A binder for this site on a SnoaL-like domain-containing protein from Streptomyces faces a mixed surface. Methionine, phenylalanine and valine side chains form a nonpolar patch, bordered by acidic groups, polar loops and exposed backbone. The problem is to cover the patch without leaving those polar neighbours short of partners.

Target sequence: MTEHPTPLHTLYGRWLEDLWNGDPSVAAEIVSPDFVGHWPDHEVHGPDGLAAAVRETHAMFDGVSFTLAVGPLVDGDMVAGRWIGSGKSRQGTARFIGNDILRARDGLFTEYWVATVVLP

Starting binder, 94 residues: SEELRRVADARMEAGRVTQKLKFKMAVIQVYIANVEKELASGKPGKKEEKELKALKAELEQEAKDLAKGYKKYMKLYRKYDKKLKKLAGLPDDQ

The two are predicted to dock like this:
Amino acid sequence: MTEHPTPLHTLYGRWLEDLWNGDPSVAAEIVSPDFVGHWPDHEVHGPDGLAAAVRETHAMFDGVSFTLAVGPLVDGDMVAGRWIGSGKSRQGTARFIGNDILRARDGLFTEYWVATVVLP
Amino acid sequence: SEELRRVADARMEAGRVTQKLKFKMAVIQVYIANVEKELASGKPGKKEEKELKALKAELEQEAKDLAKGYKKYMKLYRKYDKKLKKLAGLPDDQ
């Protein structure tokens, strides 16, 4: 009963599993050279900027993972997903949530908007 | 211009640091709550309780240090954002 994933469903899967849950160095395979990521107070540019943002997030915890909670929803060149993040430490687990909105062109993400909040 | 680019880069770095500090502050509050929950459980013995109270104090000090950094970089972000908008010919209140 499961429909075939589209190219953008597959690309978002790589965004979560290969990049955010995996190896930051794969960023150039997933986003374009002119990629812009919009965080609330700053922007991240290109695959190198994105890789650095992922490394910074990974370094905050003894282990971190992101699990898809809603989506991905694909409409034209746009993808939206909602995820739950889990960051482990000796003092327990911190959980956070976020919504991804992404635009794609030619099989790569070119623009990203994220909002995230840490759960009590 | 080179000044425009310099100010844009400074705003972006201030924004990146601000967002990182805000996130870290929220995470450390979760860790403090976890320690408080363990202390309230009644399960720790006297030695463990003393160690947990010391850990809580360390976490609270780290939260204070993060808060100081957050205030500093948020002020810098607002300063550079205002300057960038003026250099780019944009109104301050947009």
């Amino acid at each position: 009963m499961t429909e075939h994933p589209t190219p953008l469903h597959t690309l978002y899967g790589r965004w979560l599993e290969d990049l955010w849950n995996g190896d930051p160095s794969v960023a150039a395979e997933i986003v374009s050279p002119d990629f812009v990521g919009h965080w609330p107070d700053h922007e991240v540019h290109g695959p190198d900027g994105l890789a650095a943002a992922v490394r910074e997030t990974h370094a905050m915890f003894d282990g971190v993972s992101f699990t898809l909670a809603v989506g991905p929803l694909v409409d034209g060149d746009m993808v939206a997903g909602r995820w739950i993040g889990s960051g482990k430490s000796r003092q327990g687990t911190a959980r956070f949530i976020g919504n991804d909105i992404l635009r794609a062109r030619d099989g790569l993400f070119t623009e990203y908007w994220v909002a995230t909040v840490v759960l009590p | 211009s080179e000044e425009l680019r310099r100010v844009a880069d400074a705003r972006m770095e201030a924004g990146r640091v601000t967002q990182k500090l805000k996130f870290k502050m929220a995470v450390i509050q979760v860790y403090i709550a976890n320690v408080e929950k363990e202390l309230a459980s009644g399960k720790p013995g006297k030695k463990e309780e003393k160690e947990l109270k010391a850990l809580k104090a360390e976490l609270e000090q780290e939260a204070k240090d993060l808060a100081k950094g957050y205030k500093k970089y948020m002020k810098l972000y607002r300063k550079y954002d205002k300057k960038l908008k003026k250099l780019a010919g944009l109104p301050d209140d947009q």

All structures and binding effects here are computed, and none is measured. The binder meets the target mainly through its first helix. Each step modifies the baseline, the best design so far.

Step 1 makes R16E, V27F, L59T and Y77H. Binder Arg16 forms a salt bridge with target Glu56, and binder Val27 rests against target Phe61, Ala94 and Val118. Binder Leu59 and Tyr77 graze target Gln91 and Asp41, respectively. Predicted affinity falls sharply, and the baseline stands. No reliable complex emerges. Charge repulsion at position 16 and crowding at 27 are plausible causes, though neither is isolated.

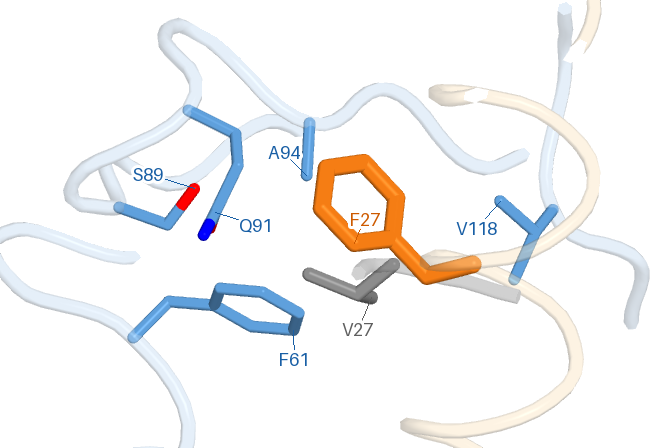
V27F near target Phe61, Ala94 and Val118, with the old side chain gray, the new one orange and target residues blue. Here and below, any dashes link polar atoms that lie close in one sampled model; the text follows the consensus of the predictions, so the two can differ.

Step 2 makes Q19D in the first helix, where the glutamine lies against target Pro40 and His42. The replacement is expected to help and joins the baseline. Binder Asp19 keeps those contacts and hydrogen-bonds to target His42 and the backbone of target Asp41. These bonds apparently outweigh the cost of approaching that residue's negative charge.

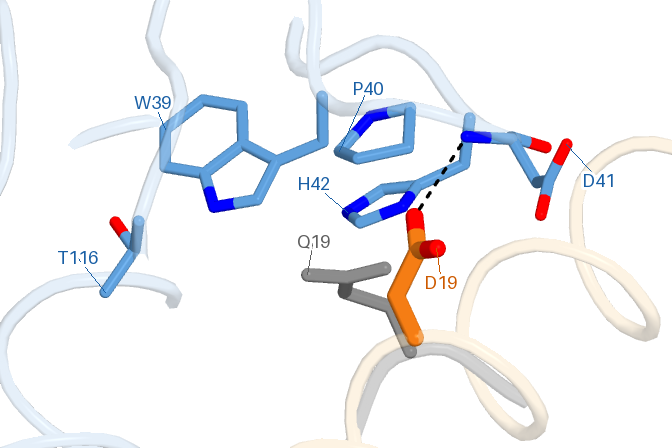
Q19D beside target Pro40, Asp41 and His42.

Step 3 combines F23Q, K24F, Y31H and N34A. Binder Phe23 sits among target Met60, Phe61, Phe96, Thr116 and Val118, while binder Tyr31 hydrogen-bonds to target Ser89. Binder Lys24 and Asn34 only brush target Met60 and Thr93, respectively. The set is expected to reduce affinity greatly and is dropped. Its binding geometry is uncertain, but a polar amide at 23 probably suits the nonpolar patch poorly.

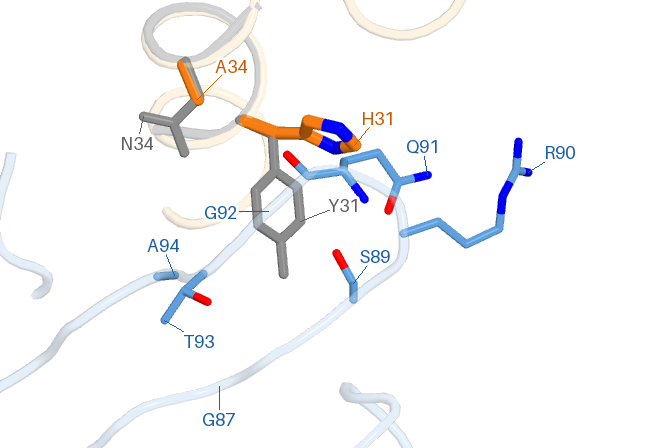
Y31H and N34A, overlaid on the earlier pose, near target Ser89, Gln91 and Thr93.

Step 4, D19N, puts an amide in place of the carboxylate that hydrogen-bonds to target Asp41 and His42. Predicted affinity decreases, so aspartate stays. The asparagine still touches target His42 but makes neither bond. Since both glutamine and asparagine trail aspartate, the advantage likely comes from the carboxylate as a hydrogen-bond acceptor, and shortening the side chain is not enough.

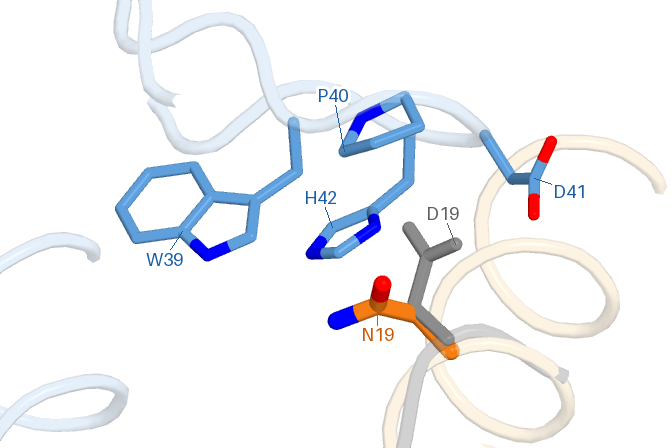
D19N beside target Pro40, Asp41 and His42.

Step 5 brings R6K, K20L, N34D and L87K. Binder Lys20 pairs with target Glu56 and leans on target Met60. Binder Asn34 skims target Thr93, while binder Arg6 and Leu87 have no lasting contacts. Predicted affinity decreases steeply, and none is kept. The model cannot place this variant reliably. The lost salt bridge is the leading suspect, as the other positions contribute little contact.

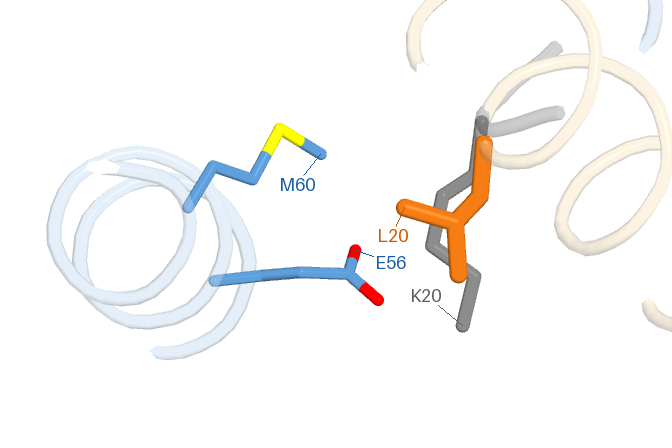
K20L, overlaid on the earlier pose, with target Glu56 and Met60.

Step 6 makes R16N, K20N, F23V and Y31L along the first helix. The two basic residues pair with target Glu56, the phenylalanine covers the nonpolar patch, and the tyrosine bonds to target Ser89. Together these replacements are expected to hurt badly, and the baseline holds. No dependable bound arrangement appears, perhaps because salt bridges and aromatic packing are removed at once.

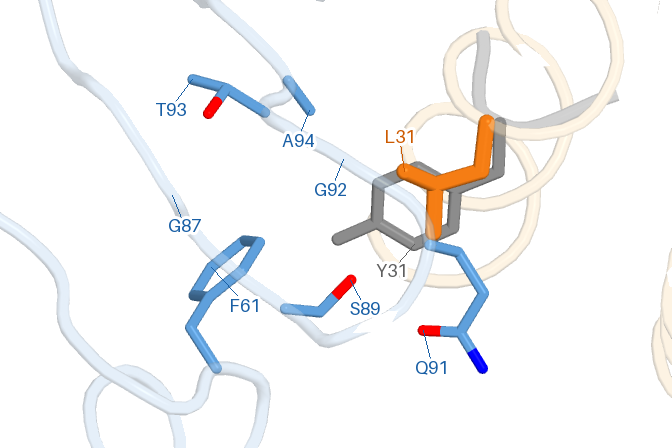
Y31L, overlaid on the earlier pose, near target Ser89, Gln91 and Ala94.

Step 7 makes M12N, where the binder's methionine lies over target His42 and Glu43. Predicted affinity rises, and the replacement is carried forward. Binder Asn12 stays against target His42 and adds a hydrogen bond to the backbone of target Glu43. A short amide seems to match this polar stretch of strand better than a flexible nonpolar chain.

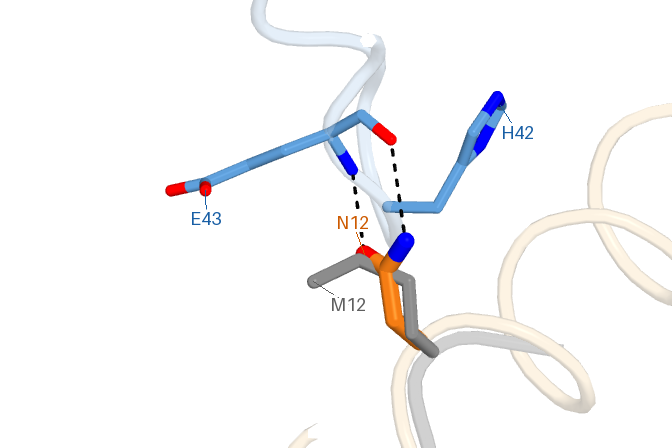
M12N beside target His42 and Glu43.

Step 8, P91T, changes a loop proline near the binder's end that has no regular contact with the target. Predicted affinity is essentially unchanged, and proline remains. The threonine also finds no partner, which probably explains the indifference.

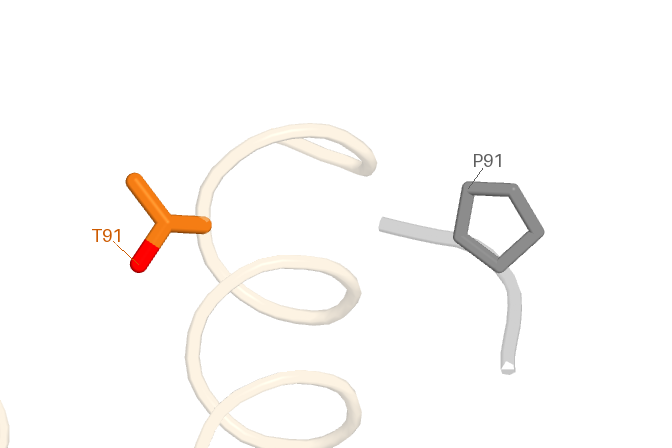
P91T, with the old binder overlaid on the new pose and no target residue close enough to draw.

Step 9 makes K20L alone, replacing the lysine that contacts target Glu56 and Met60. This is expected to reduce affinity severely, so lysine is retained. There is no trustworthy bound structure. Leucine could in principle pack against methionine but cannot pair with glutamate, which points to the salt bridge as important. This replacement could by itself account for step 5.

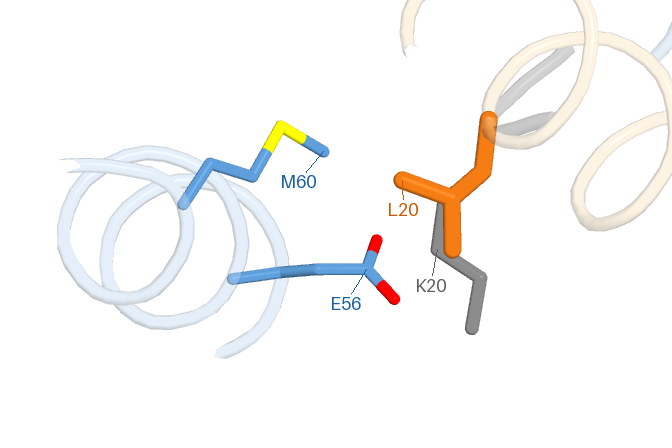
K20L alone, overlaid on the earlier pose, near target Glu56 and Met60.

Step 10, K53E, reverses a charge on the binder's second helix, at a lysine with no persistent target partner. Predicted affinity holds level, and the baseline is kept. The glutamate likewise stays out of the interface, so its charge appears to matter little.

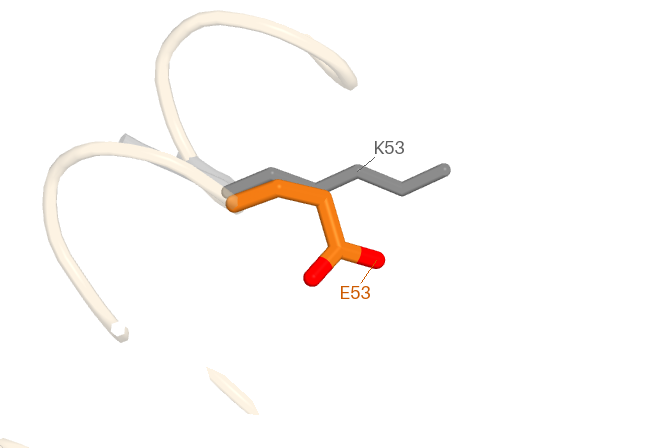
K53E, with no target residue close enough to draw.

Step 11, E3D, shortens an acidic side chain early in the first helix that does not engage the target. Little change in affinity is predicted, and the replacement is not adopted here. Aspartate preserves the charge and makes no stable contact either.

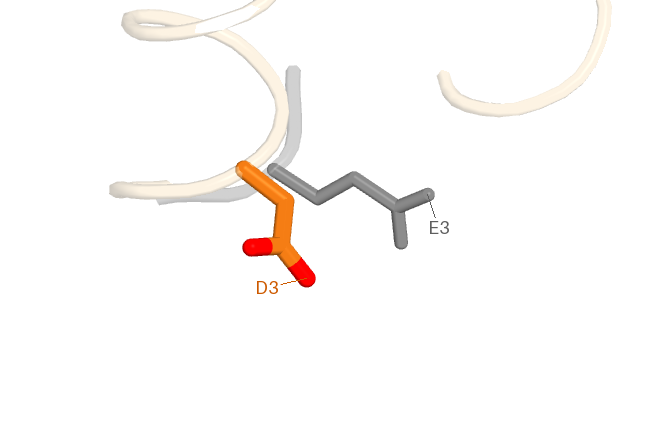
E3D, with no target residue within drawing range.

Step 12 combines E3D, V27I, Y31F and A57K. Binder Val27 touches target Phe61, Ala94 and Val118, and binder Tyr31 bonds to target Ser89 while resting on target Gln91. Binder Glu3 and Ala57 lie outside the interface. Predicted affinity increases, and all four enter the baseline.

Binder Ile27 meets the same partners with an extra carbon. Binder Phe31 gives up the hydroxyl bond but lies along target Gln91, Gly92, Thr93 and Ala94, and binder Glu58 and Glu62 gain hydrogen bonds to target Gln91. Positions 3 and 57 remain unengaged. Better packing at 27 or 31 is the likely source, although neither is tested alone.

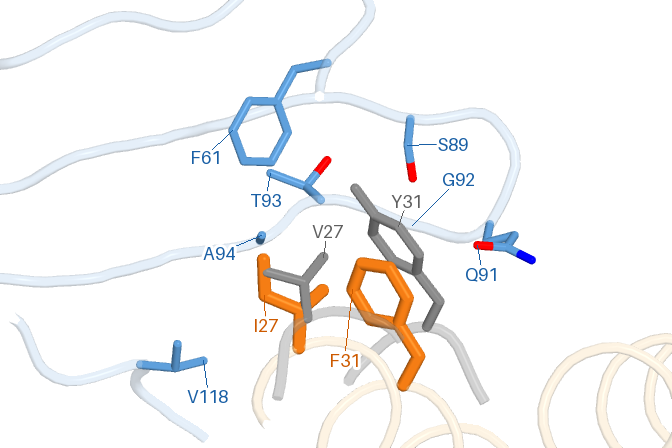
Y31F and V27I with target Phe61, Val118 and the stretch from Gln91 to Ala94.

Step 13 makes G15S, I27T, E58D and E62R. Binder Gly15 just reaches target Asp41 and His42, and binder Ile27 sits on the nonpolar patch. Binder Glu58 and Glu62 bond to target Gln91, the former also pairing with target Arg90. Predicted affinity falls a long way, and the set is discarded. The variant has no well-defined placement. A hydroxyl on the patch or disrupted bonds to the loop could each contribute.

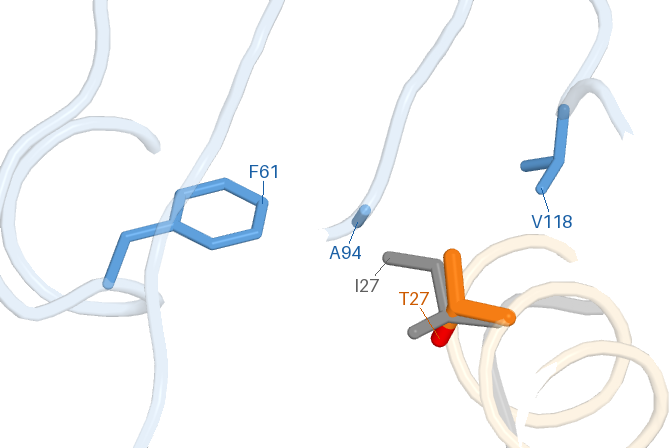
I27T, overlaid on the earlier pose, with target Phe61, Ala94 and Val118.

Step 14, F23L, replaces the ring nestled among target Met60, Phe61, Phe96, Thr116 and Val118. The change is expected to hurt greatly, so phenylalanine stays. The model finds no convincing complex. Leucine is also nonpolar, which suggests that this position needs the size or flat aromatic face of phenylalanine as well.

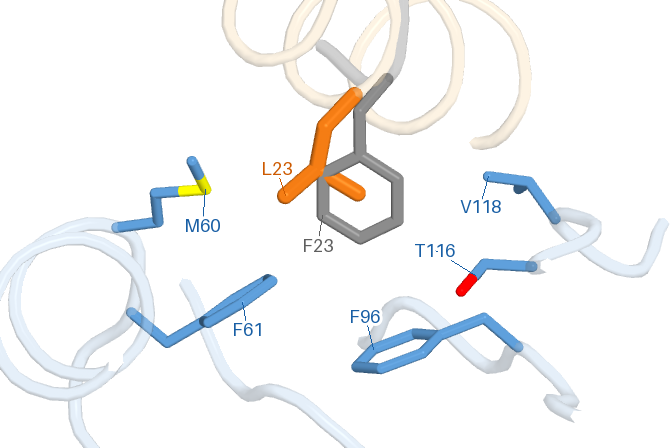
F23L, overlaid on the earlier pose, among target Met60, Phe61, Phe96, Thr116 and Val118.

Step 15 combines G15D, R16Y, F23W and Y77N. Binder Gly15 and Tyr77 both border target Asp41, binder Arg16 pairs with target Glu56, and binder Phe23 occupies the patch. Predicted affinity decreases drastically, leaving the baseline in place. Without a credible bound structure, the cause stays open: acid repulsion, a lost salt bridge and an oversized ring are all possible.

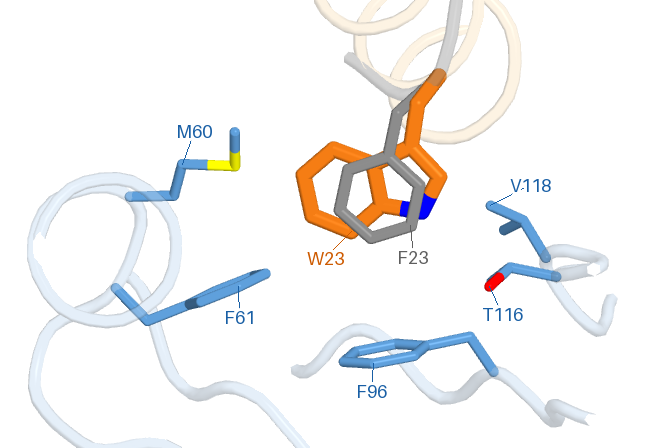
F23W, overlaid on the earlier pose, among target Met60, Phe61, Phe96, Thr116 and Val118.

Step 16 makes L59Y in the second helix, where leucine rests against target Gln91. The replacement is expected to reduce affinity and is set aside. The tyrosine only grazes target Ser89, Arg90 and Gln91. Binder Phe31 gains contact with target Ser89 but loses target Gln91, Gly92 and Thr93. The bulkier side chain seems to disturb its neighbour's fit, and small gains elsewhere do not compensate.

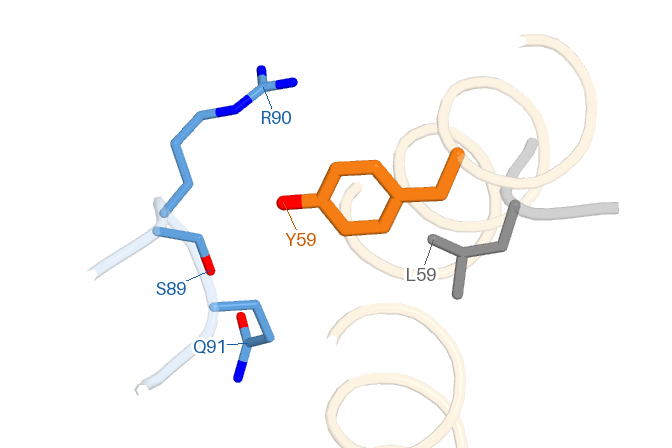
L59Y beside target Ser89, Arg90 and Gln91.

The best design is the baseline from step 12, carrying E3D, M12N, Q19D, V27I, Y31F and A57K. Its predicted affinity is far above that of the start, and its interface is modelled with confidence.

Final sequence: SEDLRRVADARNEAGRVTDKLKFKMAIIQVFIANVEKELASGKPGKKEEKELKALKKELEQEAKDLAKGYKKYMKLYRKYDKKLKKLAGLPDDQ

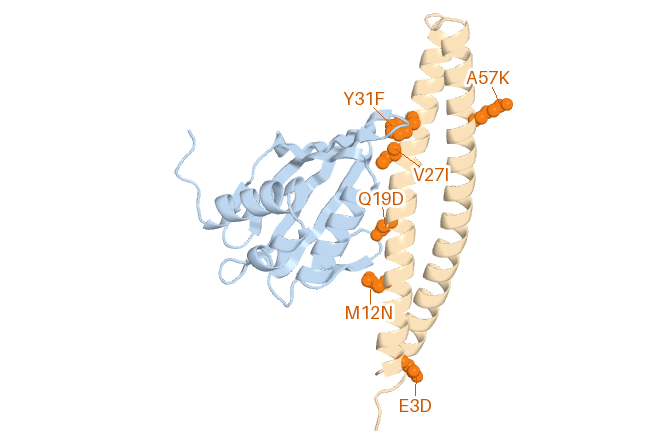
The final complex, with the target pale blue, the binder pale orange and side chains that differ from the start as orange spheres.

The predictions favor a binder helix with a nonpolar core contact and specific polar partners around it. Binder Phe23 anchors the patch around target Phe61 and Phe96, and the pairing of binder Ile27 and Phe31 extends the packing toward target Gln91. Toward the other end, binder Lys20 and Arg16 offer positive charge to target Glu56, though only the lysine is tested alone. Short hydrogen-bonding side chains, binder Asn12 and Asp19, suit the target backbone from Asp41 to Glu43. On the second helix, binder Glu58, Leu59 and Glu62 support the target's Gln91 loop.

The predictions disfavor leucine at binder position 20 or 23, an amide at 19 and tyrosine at 59. Polar or much larger side chains on the nonpolar patch also look risky, although that evidence comes only from combined replacements. The single changes away from the interface leave predicted affinity about where it was.